User: The target is N-(5'-phosphoribosyl)anthranilate isomerase from Aneurinibacillus.

Target sequence: MKAKLKICGITEEDTLQQMAAERLVPDQIGFVFAPSRRRIEPEQWGALASHIPAGAKAAGVFVNPSLEEIDAVFREQPLAIVQLHGMESAAFCKAVKDKFHCRITKAVGLSMEGKDDIAELAPYSEIIDMLLLDTAIPGQSGGTGRTFDWERIAPYRSWCHEHGVELFVAGGIHAGNAVELLAGHKPDGIDLSSGVETDGRKDLNKIRTLIERMNAYEHRDSL

Starting binder: FSFDVQELAEELSLEQLAQYHKDKVKEGKMNEEMQQKFKTHLRFYFEDEDDKYEEVIRLIKQN

A model of the two together, with the target as the first chain:
Amino acid sequence: MKAKLKICGITEEDTLQQMAAERLVPDQIGFVFAPSRRRIEPEQWGALASHIPAGAKAAGVFVNPSLEEIDAVFREQPLAIVQLHGMESAAFCKAVKDKFHCRITKAVGLSMEGKDDIAELAPYSEIIDMLLLDTAIPGQSGGTGRTFDWERIAPYRSWCHEHGVELFVAGGIHAGNAVELLAGHKPDGIDLSSGVETDGRKDLNKIRTLIERMNAYEHRDSL
Amino acid sequence: FSFDVQELAEELSLEQLAQYHKDKVKEGKMNEEMQQKFKTHLRFYFEDEDDKYEEVIRLIKQN
């Protein structure tokens, strides 16, 4: 199955309009409602939603939200996906799913030195639709990207597939390393934010390059 | 969760942000669960600036 792409942190209508005009359509487009330089307000989301290219699903990103905070966003326009990127319990994830009838992504941070505890995922197995692995502690010096050790993906991938959950990987991904991740560790999708930006703004050339490299990888295997 | 991490992080230096956290803990206005949520919001806010997140956490741990 073809790996999915999420582009996160969209803040400008112009970016969406240019993506649509160039047919640069990821599987998900992320909108951040949590503390962030990429944060938008519910009213901004209302204006942005009409410009989402056909074929992309809107994902709203929250950190430790209340149901009322999520509701304020849904009153402007619905989200296909709610991404919970904080310390949200499985019960809270279920409450969101039941109230808003959306798919749920639960994000977990992987520390550089921490032990992976797959057993802690058990409460989420019948509730979440996607698991997102992200770097919890920054990458070390040497000018390297902010990735966690991708050898750690395999046990999460196995858990996800056993439970009908899609696995996404985020953190330090860009056009230069995306194929290594896809070929070597085979997540169901990847999530990029800063890796497709220049000077803090989305860069259409980087988005295009990323999509072209992902497509070239997928079609090479068909030979 | 009642703290506006966005506003605090935009207005305060890293040292002031860490001091804010320590003051609220000392005043009894931030229990252990709230402390973890505050740090989670900081991690997300500084997701592209890991050195800043690490510095704030380091400053919180110093007396």

Model: All structures and binding changes described here are computed predictions, not measurements.

User: What does Y45K do to the binder?

Model: Tyr45 rests against the target's Pro35 and Ser36. The substitution is predicted to destabilize the complex. No reliable binding pose emerges, perhaps because flexible lysine cannot replace a flat ring against this loop.

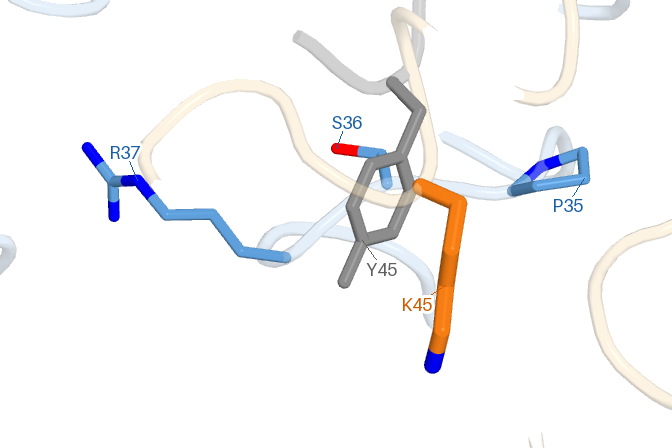
Y45K beside target Pro35, Ser36 and Arg37, with the old side chain gray, the new one orange and target residues blue. These views use one predicted model apiece and draw its polar contacts as dashes; some don't hold up in repeat predictions, and the text doesn't count them.

User: And Y45R?

Model: Replacing the same ring with arginine is also disfavored by the calculation. The binder's placement is again uncertain, and either positive side chain may sit poorly near the target's Arg37.

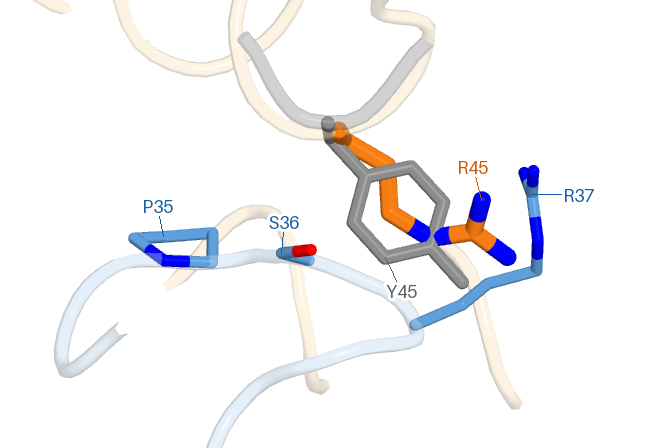
Y45R laid onto the earlier pose, with target Pro35, Ser36 and Arg37.

User: What about H41Q?

Model: His41, in helix 3, touches target Pro35 and Val63 and hydrogen-bonds to Asn64. The calculation disfavors glutamine and finds no dependable pose, suggesting that hydrogen-bonding ability cannot make up for the ring.

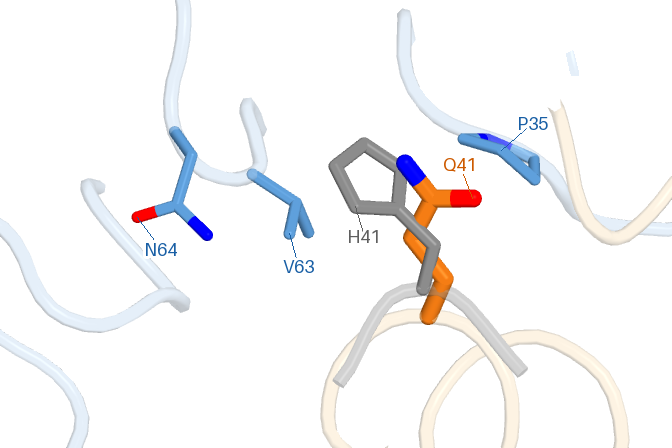
H41Q with target Pro35, Val63 and Asn64.

User: How does D50L/E54R fare?

Model: Both original residues lie in helix 4 against target Pro138, and Asp50 forms a salt bridge with target Arg146. The pair is predicted to stabilize the complex, and this variant becomes the working design. Leu50 covers target Ala136, Ile137 and Pro138, while Arg54 stays on Pro138. Elsewhere, binder Asp4 gains a salt bridge to target Arg39, and binder Lys37 and Arg43 lose contacts. Nonpolar packing plausibly outweighs the losses, though this variant alone cannot separate the substitutions.

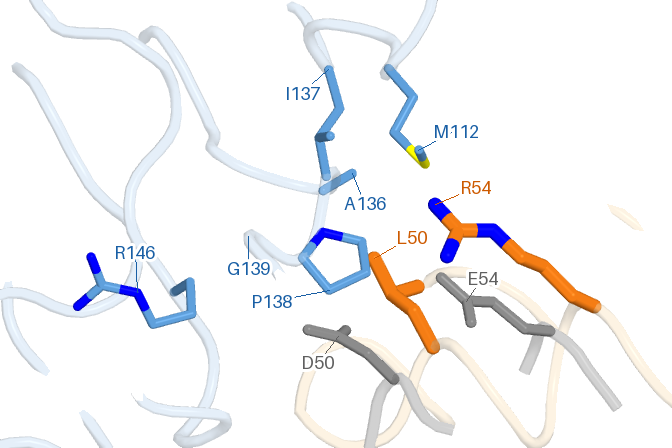
D50L/E54R with target Ala136, Ile137, Pro138 and Arg146.

User: What happens with T40Q/L50V?

Model: Thr40 only grazes target Val63, Asn64, Gly86 and Met87, while Leu50 lies along Ala136 to Pro138 of the target. This variant is disfavored by the calculation. Gln40 meets target Met87, but Val50 no longer reaches Ala136. The shorter side chain may be responsible, although either substitution could contribute.

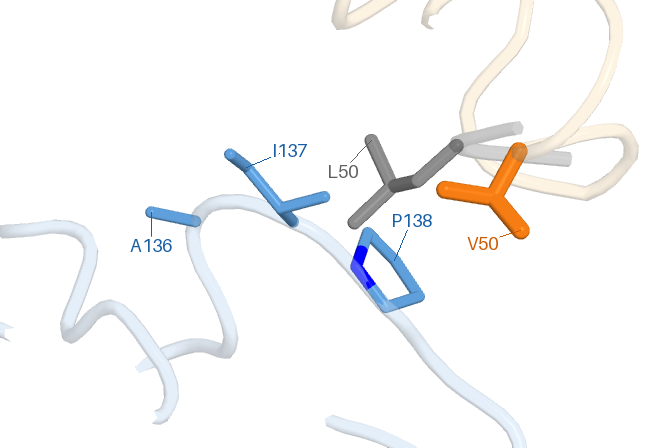
L50V with target Ala136, Ile137 and Pro138.

User: And Q6W?

Model: Gln6, in helix 1, contacts target Pro35 and Arg39 and hydrogen-bonds to the Ser36 backbone. Tryptophan is predicted to destabilize the complex greatly. No convincing pose remains, probably because the bulky ring cannot reproduce the amide's fit against the backbone.

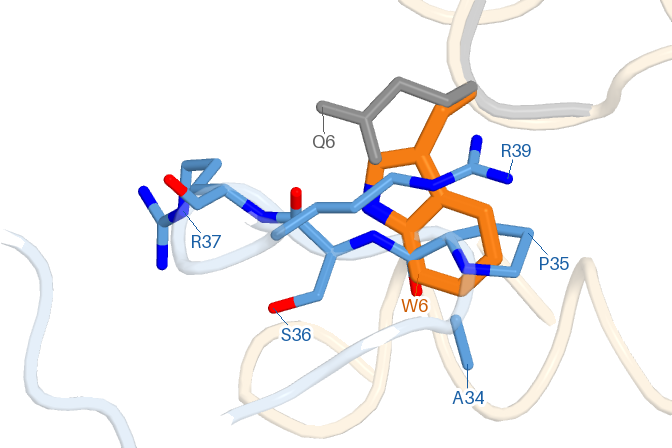
Q6W laid onto the earlier pose, with target Pro35, Ser36 and Arg39.

User: What does R54E do?

Model: Arg54 leans on target Pro138. The calculation favors returning to glutamate, so the working design now carries only D50L, which isolates leucine as the source of the earlier gain. Glu54 makes no persistent target contact here, so contacts do not explain its advantage.

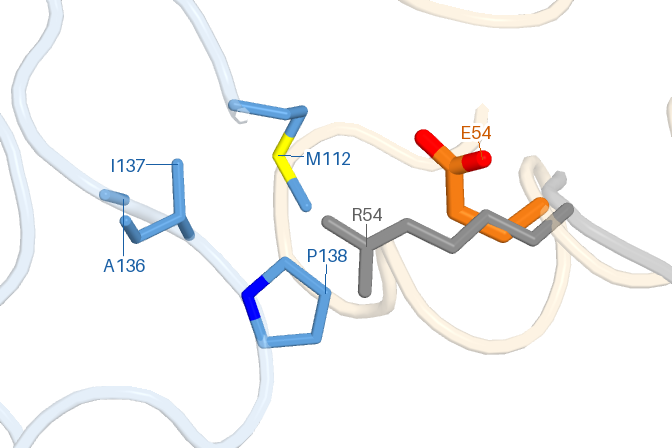
R54E with target Met112, Ala136, Ile137 and Pro138.

User: How about D48E/E54V?

Model: Asp48, in a binder loop, forms salt bridges with target Arg37 and Arg38, while Glu54 has no regular partner. Together the substitutions are predicted to destabilize the complex. Glu48 keeps target Arg38 and hydrogen-bonds to Ser194 but loses Arg37, and Val54 touches target Met112. Binder Asp4 also loses its salt bridge. The longer acid may fit the arginine pair less well, but its effect is not isolated.

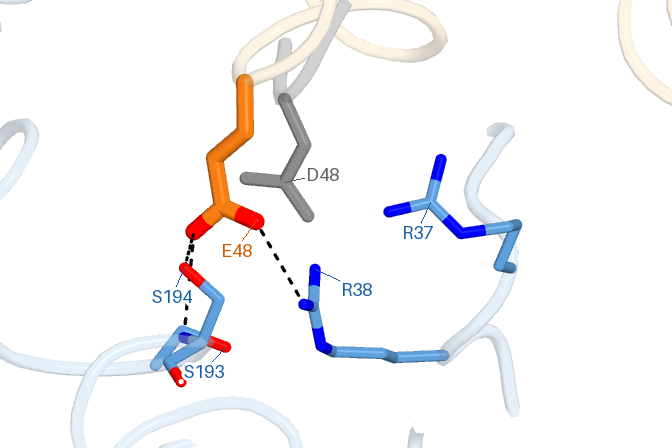
D48E with target Arg37, Arg38 and Ser194.

User: And E33I?

Model: Glu33, in helix 3, has no lasting contact with the target. Isoleucine is disfavored by the calculation, though it makes none either. Among the shifts elsewhere, binder His41 gains a hydrogen bond and Asp4 loses its salt bridge, but these give no clear explanation.

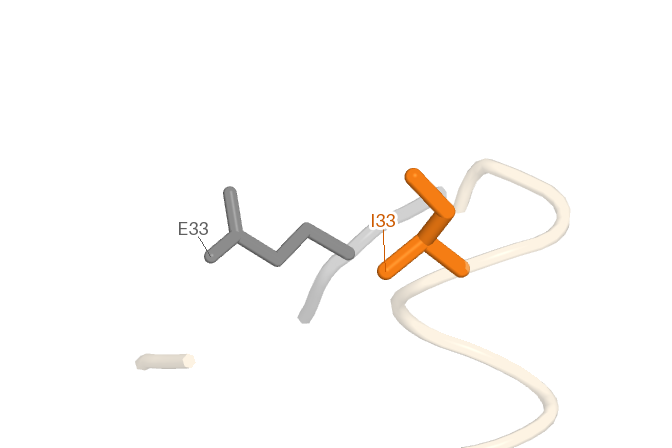
E33I, with no target residue close enough to draw.

User: What about D4T?

Model: Asp4 pairs with target Arg39. Threonine is predicted to destabilize the complex. It holds no steady contact, presumably because a neutral side chain lacks the attraction to arginine.

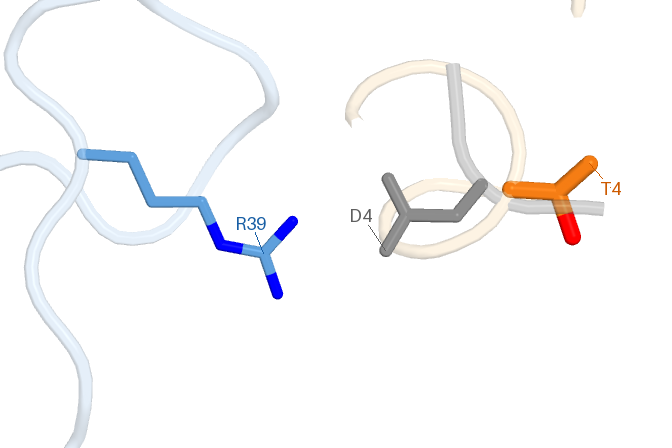
D4T with target Arg39.

User: What happens with F44I?

Model: Phe44 reaches from helix 3 into a pocket of target Val32, Ala34, Ser36, Val61, Val63 and His85. The calculation strongly disfavors isoleucine and cannot place the binder reliably. Although nonpolar, the smaller, branched side chain probably fails to fill the pocket.

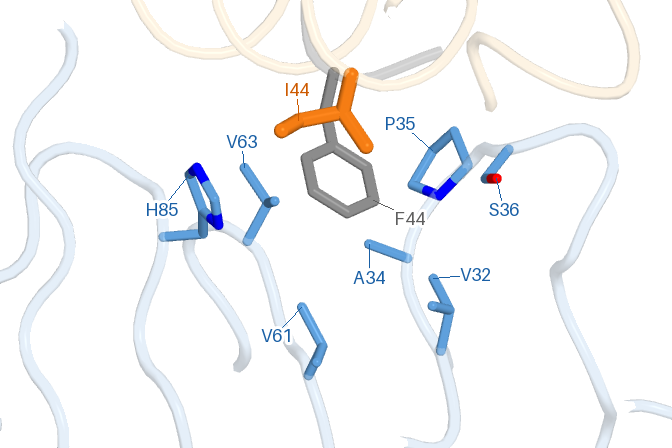
F44I with target Val32, Ala34, Val61, Val63 and His85.

User: And H41F?

Model: In the working design, His41 touches target Pro35 and Val63 and hydrogen-bonds to the Val63 backbone. Predicted stability is essentially unchanged, so histidine stays. Phe41 loses the hydrogen bond but lies against target Pro35, Val63 and Asn64, and binder Arg43 gains a salt bridge to target Asp134. Taken with H41Q, this suggests that a ring matters more here than polarity.

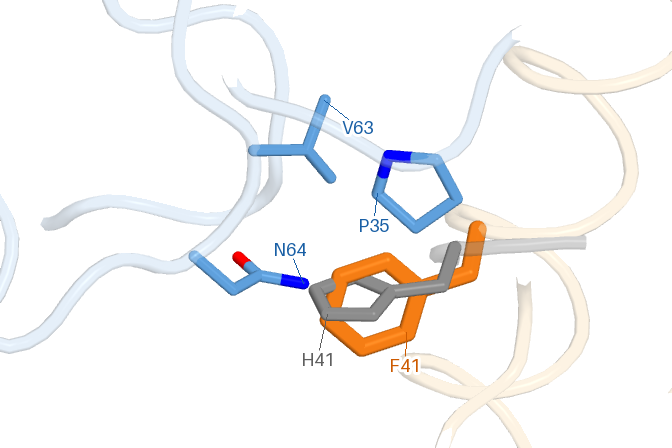
H41F with target Pro35, Val63 and Asn64.

User: How does D48L fare?

Model: Asp48 bridges target Arg37 and Arg38. Leucine is predicted to destabilize the complex severely. It touches only target Ser194, likely leaving both arginines without their countercharge from this position.

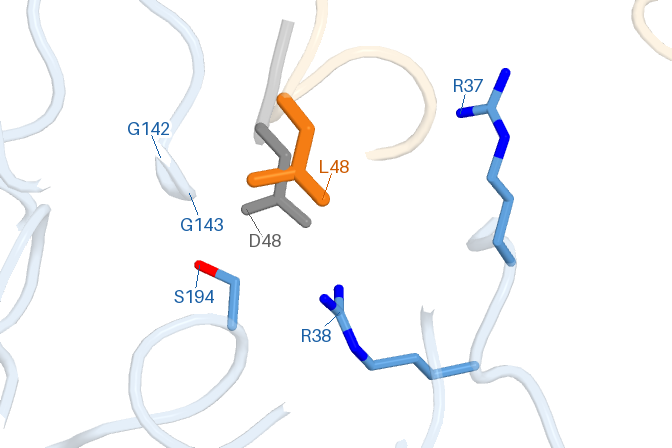
D48L with target Arg37, Arg38 and Ser194.

User: What about K37R/F44W?

Model: Lys37 just brushes target Asn64, while Phe44 occupies the valine-lined pocket. The pair is heavily disfavored by the calculation, with no trustworthy pose. Tryptophan may be too large for the pocket, but a contribution from the binder's new arginine cannot be excluded.

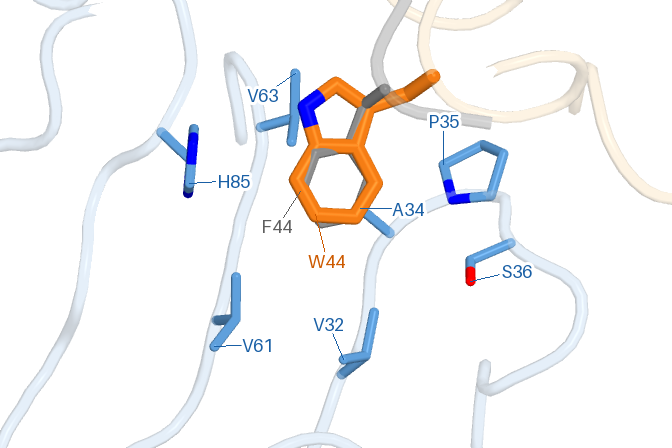
F44W with target Val32, Ala34, Val61, Val63 and His85.

User: What does E47H do?

Model: Glu47, in the binder loop, forms a salt bridge with target Arg38 but sits near the like charge of target Asp134. Histidine is predicted to stabilize the complex and joins the working design. It hydrogen-bonds to Asp134 and nestles against both that residue and target Ala136, while binder Tyr45 gains a backbone hydrogen bond with target Pro35. Trading repulsion for a snug polar contact probably repays the lost salt bridge.

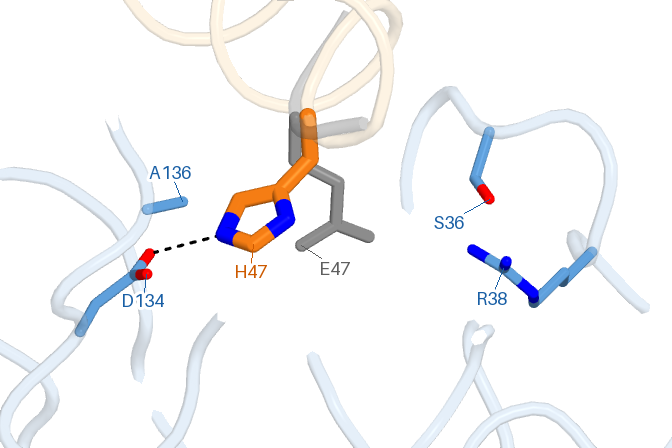
E47H with target Arg38, Asp134 and Ala136.

User: And H47N?

Model: His47 hydrogen-bonds to target Asp134 and presses against it and Ala136. Asparagine is strongly disfavored by the calculation. The hydrogen bond survives but the packing disappears, and binder Tyr45, Leu50 and Asp51 lose contacts too. Removing the negative charge and supplying a hydrogen bond therefore seem insufficient without the ring's fit.

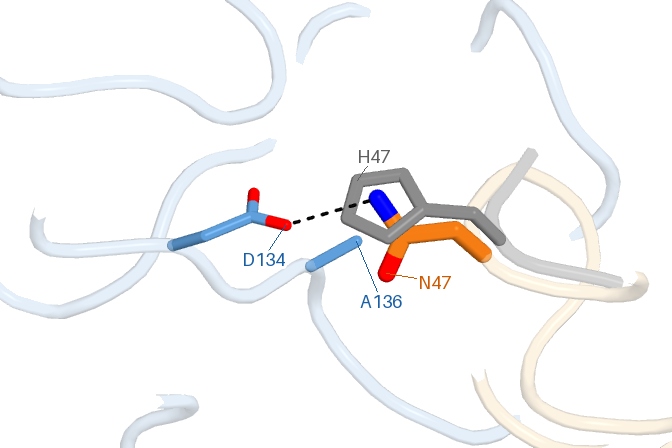
H47N with target Asp134 and Ala136.

User: How about H47Q/L50M?

Model: His47 engages target Asp134 and Ala136, and Leu50 spans target Ala136 to Pro138. This variant is predicted to destabilize the complex greatly. Gln47 merely skims target Arg38 and Asp134, and Met50 retains only Pro138. Both flexible replacements appear to fit more loosely, though their effects cannot be separated.

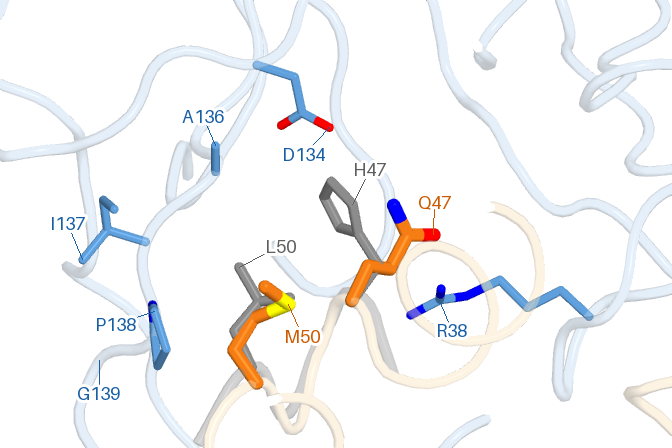
H47Q/L50M with target Arg38, Asp134, Ala136, Ile137 and Pro138.

User: What happens with Q6Y?

Model: Gln6 lies against target Pro35 and Arg39, hydrogen-bonded to the Ser36 backbone. The calculation strongly disfavors tyrosine and yields no credible pose. As with tryptophan, an aromatic ring seems unsuited to a site that accommodates a slender amide.

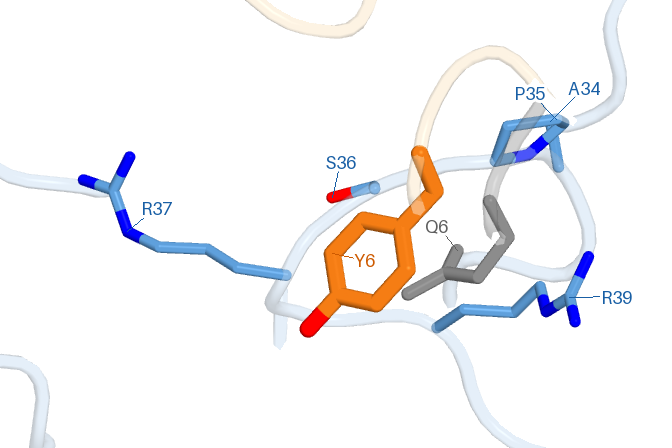
Q6Y with target Pro35, Ser36 and Arg39.

User: Which design ranks best overall?

Model: The working design with E47H/D50L is strongly favored over the start, and its interface is confidently predicted.

Its sequence is: FSFDVQELAEELSLEQLAQYHKDKVKEGKMNEEMQQKFKTHLRFYFHDELDKYEEVIRLIKQN

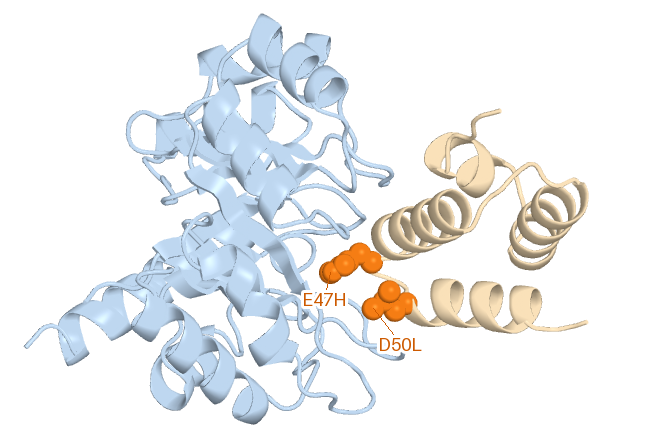
The final complex, with the target pale blue, the binder pale orange and the E47H/D50L side chains as orange spheres.

User: What does this target want from a binder?

Model: The predictions favor phenylalanine at binder position 44 in the valine-lined pocket, flanked by rings against target Pro35: histidine or phenylalanine at 41 and tyrosine at 45. They also favor glutamine at 6 for the target's Ser36 backbone, and aspartates at 48 and 4 for its run of Arg37, Arg38 and Arg39. Along the target's Asp134 to Pro138, they prefer histidine at 47, which both packs and hydrogen-bonds, and nonpolar leucine at 50. Glutamates at 33 and 54 are preferred for less clear reasons.

The predictions argue against bulky aromatics at 6, positive charge at 45, reshaping the side chain at 44, removing the acid at 48 or 4, and replacing the ring at 41 or 47 with an amide.